User: The target is the response regulator/TPR domain protein from Pseudomonas syringae.

Target sequence: MMKSVASMTDDPAILEASKAAVDFNLQGVRSYKAGNLPEAQAFFRSALGLQPKNISIVLNMVQSLLHPGQNLGQAAIDECRASLTTLGKIPDSDARYERYQKLRERAFGA

Starting nanobody, numbered sequentially along the chain: QVQLQESGGGLVQAGGSLRLSCAASGITISTNYMAWYRQTPGKQRERIAIIAIEGPTSYVDSVKGRFTISRDDAKNTMYLQMNSLIPEDTAVYYCNLIRTRGGSATEFWGRGTQVTVSS

Structure prediction before any mutation:
């Protein structure tokens, strides 16, 4: 496993993109907790532009778009669905699997 | 060929201001992430500011409130406005561009510009 992780991060550009994605995601989380949903969404989009298949960031973005404190329009639903589609299926052994299933169910109306 | 050219560095007194520029050729900056790094001798290069494609920015704590990253898409140029400079800001400053596509990334670097802040 450590060699596989090192192989995935031995590209300096991928390493830098990963660090920047973490920074944008953390700012998104802070904005979300402060109640500024548009700002949180902009930060999560910035993080997803660098890591579009990062499970935690996709789920943060979807959660922010589906937040009960904002009017849920078709554009938000479409963005949730697009982000989840780009992510694809995740392993059912992943610790985030239950969160993923709940958010996916809400986005797709199952 | 892609080139990133920094300018605007120099000697400045503590408390002063400088504006760095990074002119890009061979690549469009408006569709890419761009960043400023700095490096002092004997230390690792540190990313101090980044600007995302749609405008959100991120800064390290040591420069927040003092430095502002921006860009002018029409001039294909990124900037770093540096205010309230302190001697600890003395470093070589590098322009960086990250092109990403579906989880892959390519980096481009400038040659750097020296900023020296005197007390």
């Amino acid at each position: 496993m450590m060699k596989s992780v090192a192989s995935m991060t031995d590209d300096p550009a991928i390493l830098e993109a990963s660090k920047a994605a973490v920074d944008f995601n953390l700012q998104g989380v802070r904005s979300y907790k402060a109640g500024n949903l548009p700002e949180a969404q902009a930060f999560f989009r910035s993080a997803l532009g660098l890591q579009p298949k990062n499970i935690s960031i996709v789920l943060n973005m979807v959660q922010s778009l589906l937040h009960p404190g904002q009017n849920l329009g078709q554009a938000a639903i479409d963005e949730c669905r697009a982000s989840l589609t780009t992510l694809g299926k995740i392993p059912d052994s992943d610790a985030r699997y239950e969160r993923y299933q709940k958010l996916r169910e809400r986005a797709f109306g199952a | 060929q892609v080139q990133l050219q920094e300018s605007g560095g120099g000697l400045v007194q503590a408390g002063g201001s400088l504006r760095l520029s990074c002119a890009a050729s061979g690549i469009t900056i408006s569709t890419n992430y761009m960043a400023w790094y700095r490096q002092t001798p004997g230390k690792q290069r540190e990313r101090i500011a980044i600007i995302a494609i749609e405008g959100p920015t991120s800064y390290v704590d040591s420069v927040k409130g003092r430095f502002t990253i921006s860009r002018d898409d029409a001039k294909n140029t990124m900037y770093l406005q540096m205010n309230s400079l302190i001697p600890e800001d003395t470093a070589v400053y590098y322009c960086n561009l990250i092109r990403t596509r579906g989880g892959s990334a390519t980096e481009f670097w400038g040659r750097g510009t020296q900023v020296t802040v005197s007390s």

Reply: All structures and binding effects discussed here are computed, not measured.

User: Tell me if the nanobody swaps I53->P and E54->Q compromise predicted binding.

Reply: They don't; they strengthen it, and this variant becomes the reference. In CDR2, position 53 makes no lasting target contact either way. E54 grazes the target's R45, while Q54 grazes both R45 and S46. So small a contact change leaves the gain unexplained.

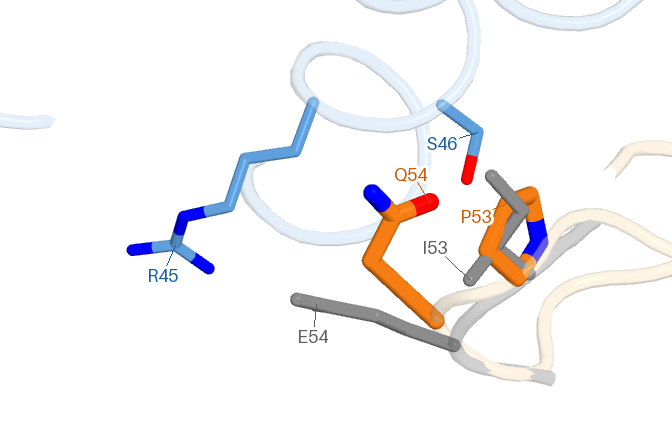
E54->Q and I53->P near target R45 and S46, with old side chains gray, new ones orange and target residues blue. Dashes in these pictures mark polar contacts in a single prediction; the text follows the consensus of the predictions, so the two can differ.

User: Do Y33->L and F108->V make this a better or a worse binder?

Reply: A far worse one, by prediction. Y33 in CDR1 lies against the target's F24, S46, G49 and L50 and hydrogen-bonds to the S46 backbone. Leucine keeps only F24 and L50. Neither residue at 108 steadily touches the target, so the lost tyrosine is the likelier cause.

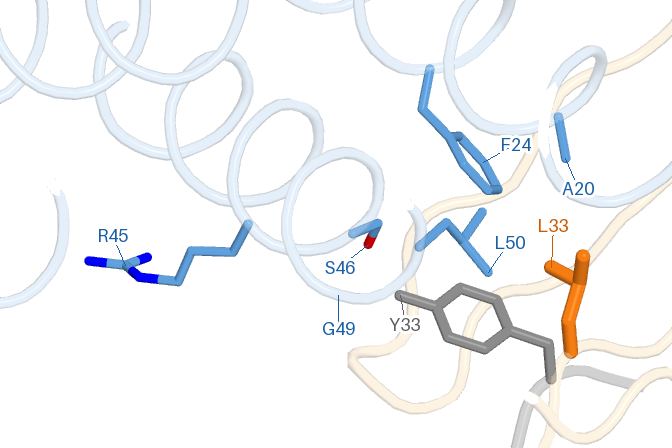
Y33->L beside target F24, S46, G49 and L50.

User: If the binder carried A52->R and E107->Y, would binding get stronger?

Reply: No, it is predicted to weaken sharply. In the reference, A52 in CDR2 sits against the target's F24, and E107 in CDR3 against A13. The variant has no reliable placement. Arginine may be too large for the alanine's space, but either swap could be responsible.

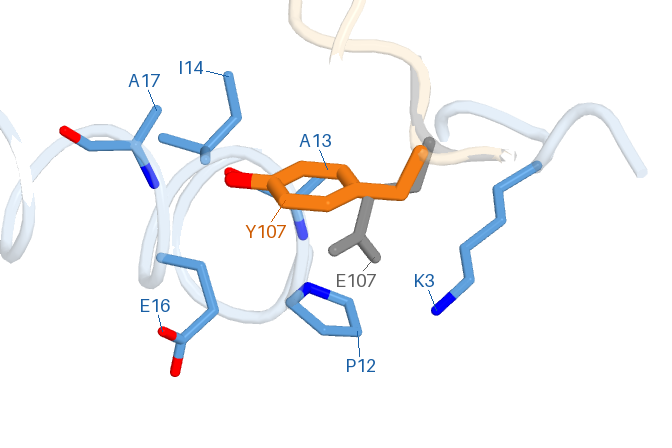
E107->Y near target A13 and E16, with the variant laid onto the reference pose.

User: Is the interaction likely to be reinforced by T100->I and E107->D?

Reply: No, it is predicted to stay about the same, so the reference stands. In CDR3, T100's hydrogen bond to the target's G49 backbone gives way to isoleucine packing on L50, possibly an even trade. D107 touches A13 as glutamate does. Elsewhere, the binder's S58 loses its hydrogen bond to target D23.

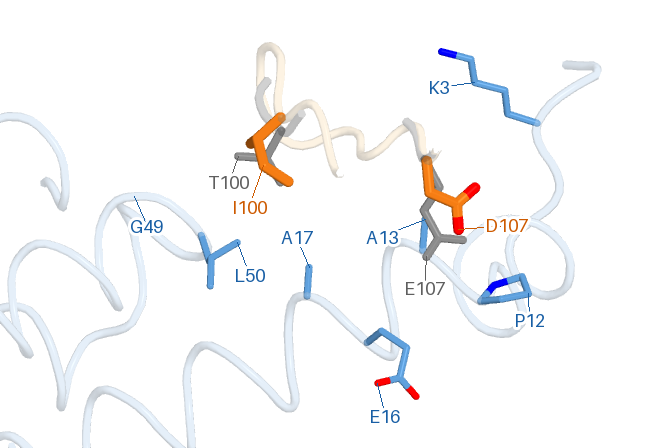
E107->D and T100->I with target A13, G49 and L50.

User: Tell me if I50->F and F108->I compromise binding.

Reply: Yes, predicted binding suffers badly. I50 in CDR2 rests on the target's F24, and phenylalanine reaches A20 as well. Position 108 still has no steady contact. The contacts don't explain the loss, though the ring may crowd the interface or F108 may support the nanobody's own structure.

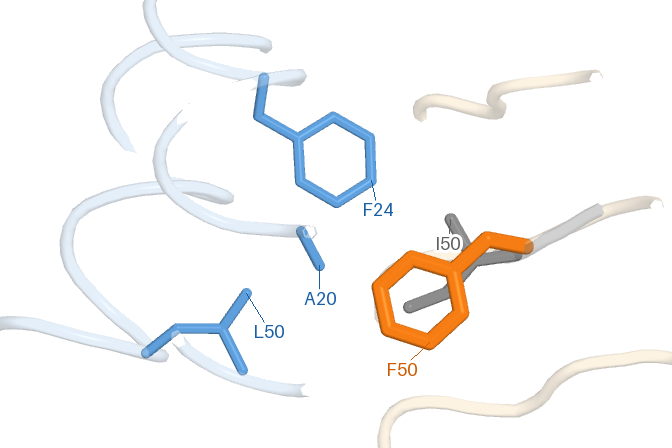
I50->F beside target A20 and F24.

User: Would Y33->H with S58->A give a better or a worse binder?

Reply: A much worse one in the predictions. Histidine keeps the bond to the target's S46 backbone and touches F24, G49 and L50, but no longer packs against S46. In CDR2, S58 hydrogen-bonds to target D23 and Q27, whereas alanine only brushes them and F24. Both losses may contribute.

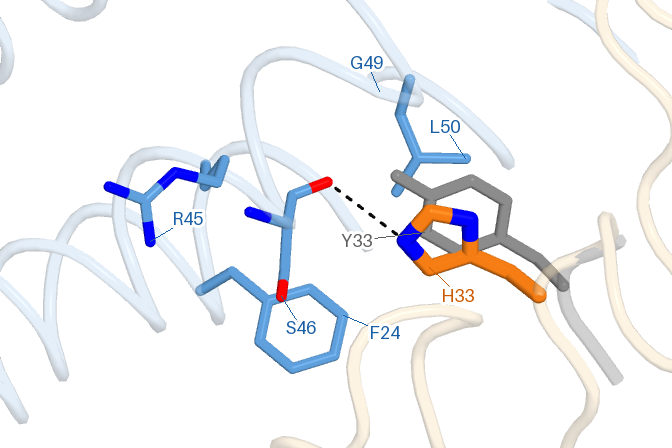
Y33->H among target F24, S46, G49 and L50.

User: With Y33->N and S58->H, would binding get stronger?

Reply: No, it is expected to be far weaker. The variant settles into no trustworthy pose, so its contacts are unknown. Asparagine probably cannot cover the surface tyrosine does, but the swap also removes S58, the partner of target D23 and Q27.

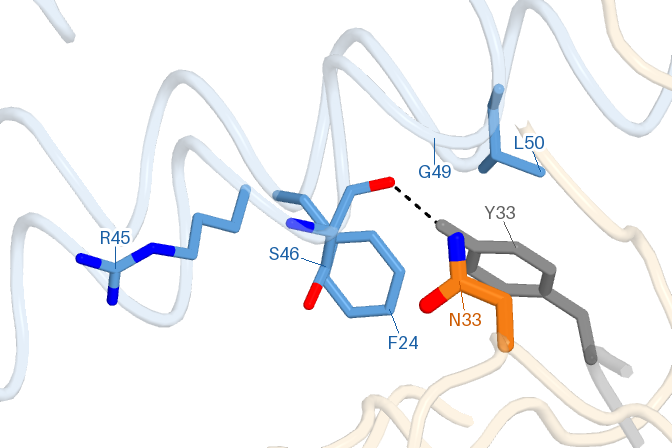
Y33->N near target F24, S46 and L50.

User: Is Y33->R likely to reinforce the interaction?

Reply: No, it likely undermines it severely, leaving no dependable predicted pose. This single swap shows that position 33 matters by itself. A flexible, charged side chain seems a poor substitute for a flat ring between the target's hydrophobic F24 and L50.

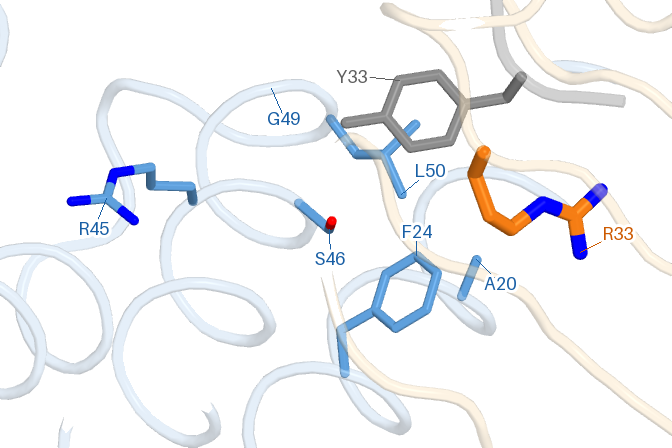
Y33->R near target F24, G49 and L50.

User: Tell me if P56->G and T57->L compromise binding.

Reply: Yes, heavily, according to the predictions. P56 in CDR2 nestles against the target's A42, F43 and S46, while glycine only skims F24, F43 and S46. Position 57 stays marginal with either residue. The binder's Q54 gains packing on target R45, and its A105 loses I14. Glycine may leave a gap and loosen the loop.

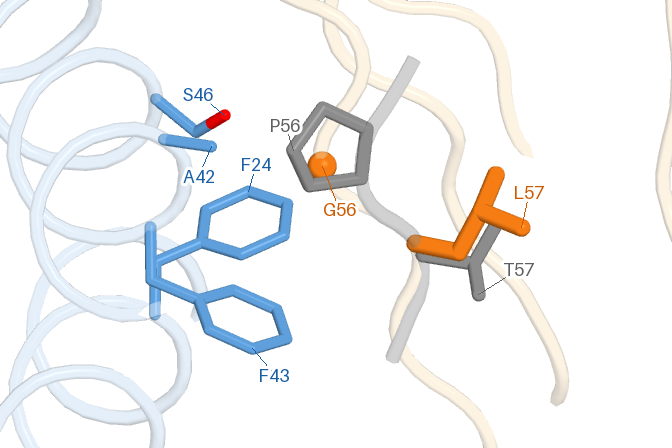
P56->G and T57->L beside target F24, A42, F43 and S46.

User: Do P56->N and E107->L make a better or a worse binder?

Reply: A better predicted binder, which becomes the reference. N56 keeps the target's A42 and F43 and hydrogen-bonds to S46. L107 touches A13 and now E16, plausibly helping by removing a negative charge near that glutamate. The binder's Q54 gains packing on S46 and its T57 backbone bonds to Q27, while S58 loses its bond to D23. This pair alone cannot show which swap helps.

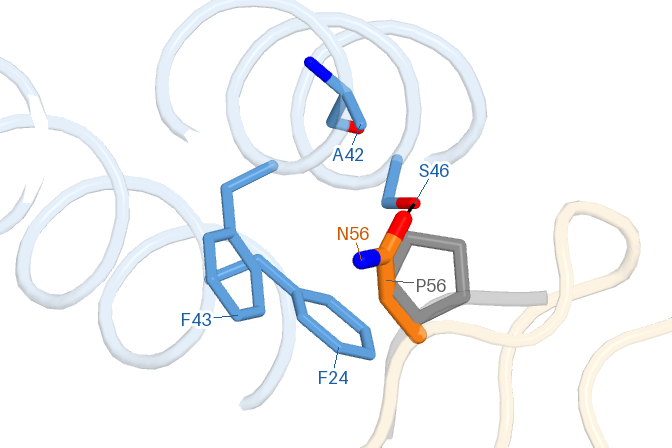
P56->N with target A42, F43 and S46.

User: If the binder carried S58->V, would binding get stronger?

Reply: Yes, it is predicted to, and this becomes the reference. Serine's hydrogen bond to the target's Q27 is replaced by valine packing against D23, F24 and Q27. The binder's T57 also loses its backbone bond to Q27. A compact hydrophobic group beside F24 appears to be worth more than those polar links.

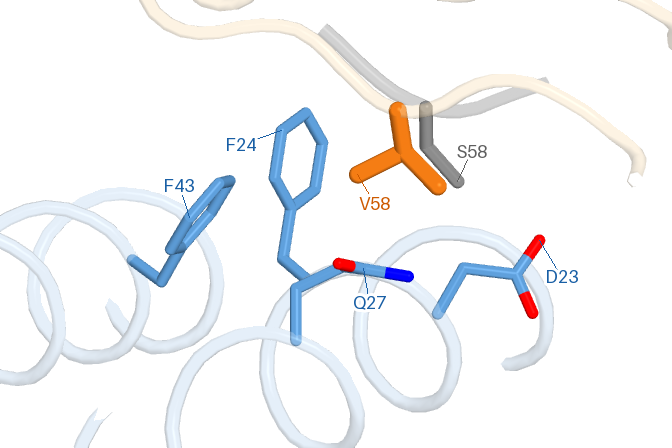
S58->V beside target D23, F24 and Q27.

User: Are Y33->Q and I50->Y likely to reinforce the interaction?

Reply: No, they likely undermine it greatly. Q33 keeps only the target's F24 and L50, losing the S46 backbone bond. Y50 keeps F24, adds A20 and D23 and hydrogen-bonds to D23, and the binder's I98 gains E16 and A17. However, framework R47 leaves target A20 and approaches the like-charged K19. The added contacts apparently cannot offset the losses.

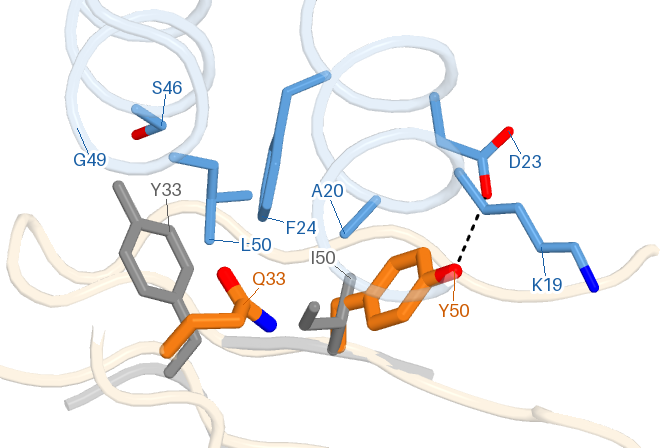
Y33->Q and I50->Y with target A20, D23, F24 and L50.

User: Tell me if Y33->D compromises binding.

Reply: Yes, the predicted loss is large. Aspartate touches only the target's L50, giving up F24, G49 and S46, including the backbone bond. It is probably too short and too polar for this patch.

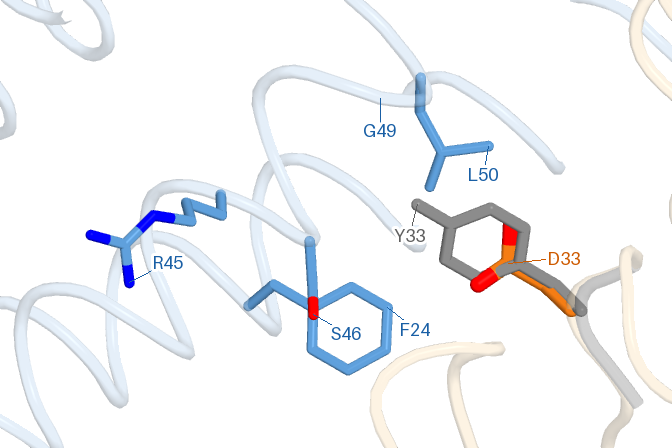
Y33->D near target F24, S46 and L50.

User: Would I50->M and A52->L make a better or a worse binder?

Reply: A far worse one, as modelled, with no convincing pose. Both original residues lie against the target's F24. The replacements are hydrophobic too, which suggests that shape and size matter here, though their separate effects are unknown.

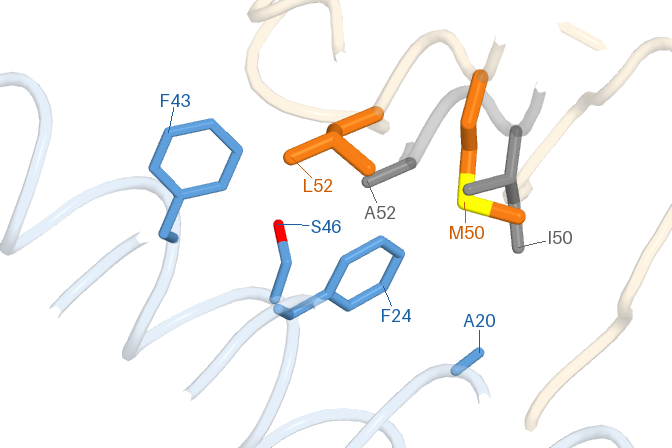
A52->L and I50->M around target F24.

User: With T100->D and G103->N, would binding get stronger?

Reply: No, predicted binding drops steeply. T100 rests on the target's L50 in this reference, but aspartate holds no steady contact. Also in CDR3, G103 grazes target I14, whereas asparagine meets M8, and the pose shifts. A charge beside L50 or the loss of glycine's flexibility could be responsible.

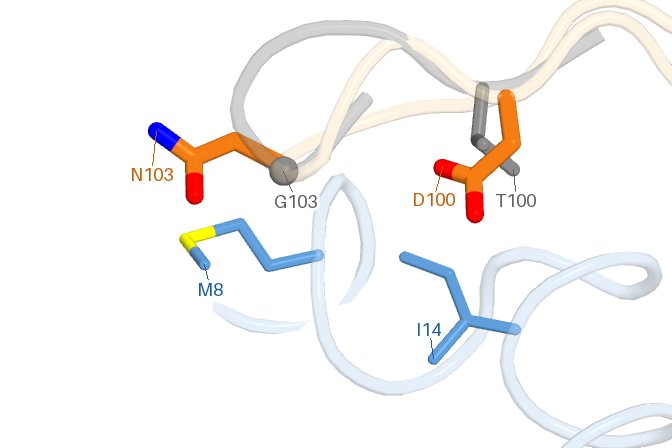
T100->D and G103->N with target M8 and I14, the old binder laid onto the new pose.

User: Is V58->Y likely to reinforce the interaction?

Reply: No, it likely undermines it badly. Tyrosine touches the same target residues, D23, F24 and Q27, but the modelled pose moves. The ring seems too bulky for the space valine fills.

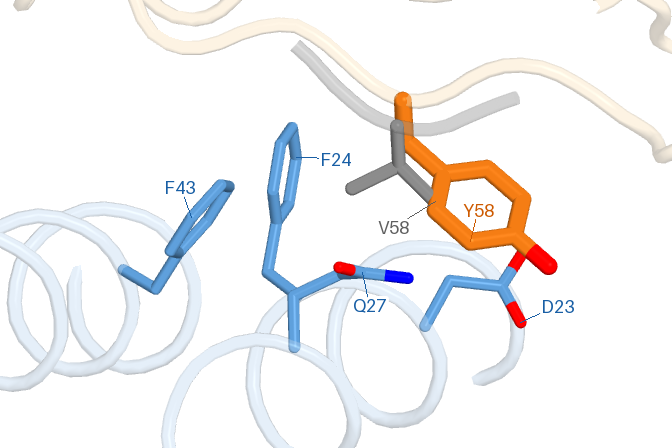
V58->Y against target D23, F24 and Q27.

User: Tell me if L107->E compromises binding.

Reply: Yes, predicted binding falls sharply, and the pose becomes uncertain. The swap removes leucine's packing on the target's A13 and E16 and may bring two negative charges together. Earlier designs hold a pose with E107, so repulsion is at most part of the explanation, but this reference clearly favors leucine.

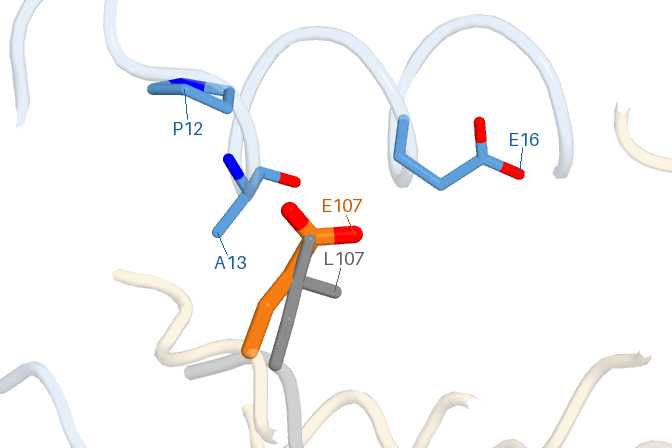
L107->E near target A13 and E16.

User: Do Q54->E and N56->P make a better or a worse binder?

Reply: Neither; predicted binding stays comparable, and the reference is kept. Q54 hydrogen-bonds to the target's S46, while E54 has no lasting contact. N56 bonds to S46 and the A42 backbone and touches F43, while proline simply packs against A42 and F43. These hydrogen bonds seem dispensable, which points to L107 as the likelier source of the earlier paired gain.

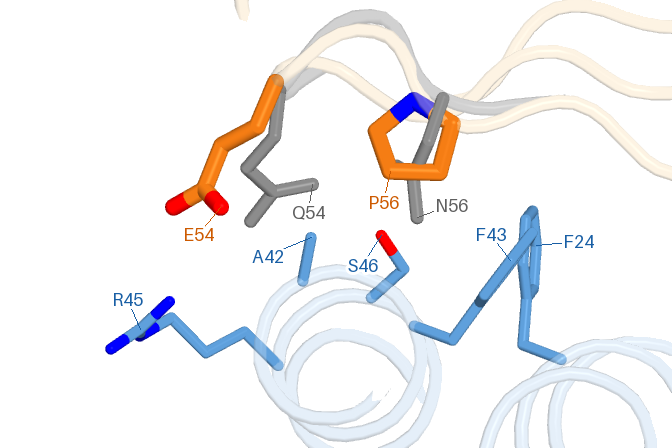
N56->P and Q54->E with target A42, F43, R45 and S46.

User: Which design is best overall, and what does this target want?

Reply: The best carries I53->P, E54->Q, P56->N, S58->V and E107->L. It is predicted to bind far better than the start, with a confidently modelled interface.

Its sequence: QVQLQESGGGLVQAGGSLRLSCAASGITISTNYMAWYRQTPGKQRERIAIIAPQGNTVYVDSVKGRFTISRDDAKNTMYLQMNSLIPEDTAVYYCNLIRTRGGSATLFWGRGTQVTVSS

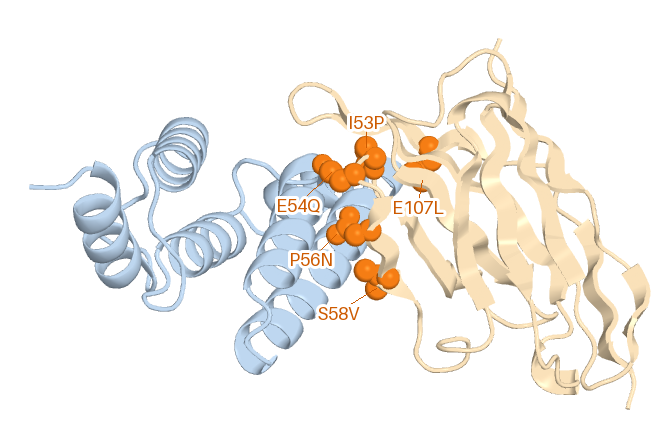
The final complex, target pale blue and binder pale orange, with side chains that differ from the start as orange spheres.

The predictions favor a close fit around the target's helical F24, supplied by the binder's Y33, I50, A52 and V58. Position 33 wants tyrosine, which combines broad packing with a bond to the S46 backbone; every variant replacing it fares far worse. Position 58 favors a compact hydrophobic side chain, and 107 favors leucine against target A13 and E16.

Position 56 accepts asparagine or proline against target A42 and F43, and 100 accepts threonine or isoleucine near L50. Framework Y37 hydrogen-bonds to target E16 and R47 forms salt bridges with E16 and D23, though neither is tested by a swap.

The predictions argue against an aromatic ring at 58 and a return to glutamate at 107. On the weaker evidence of paired swaps, they also disfavor changing I50, enlarging A52, and placing glycine at 56 or aspartate at 100.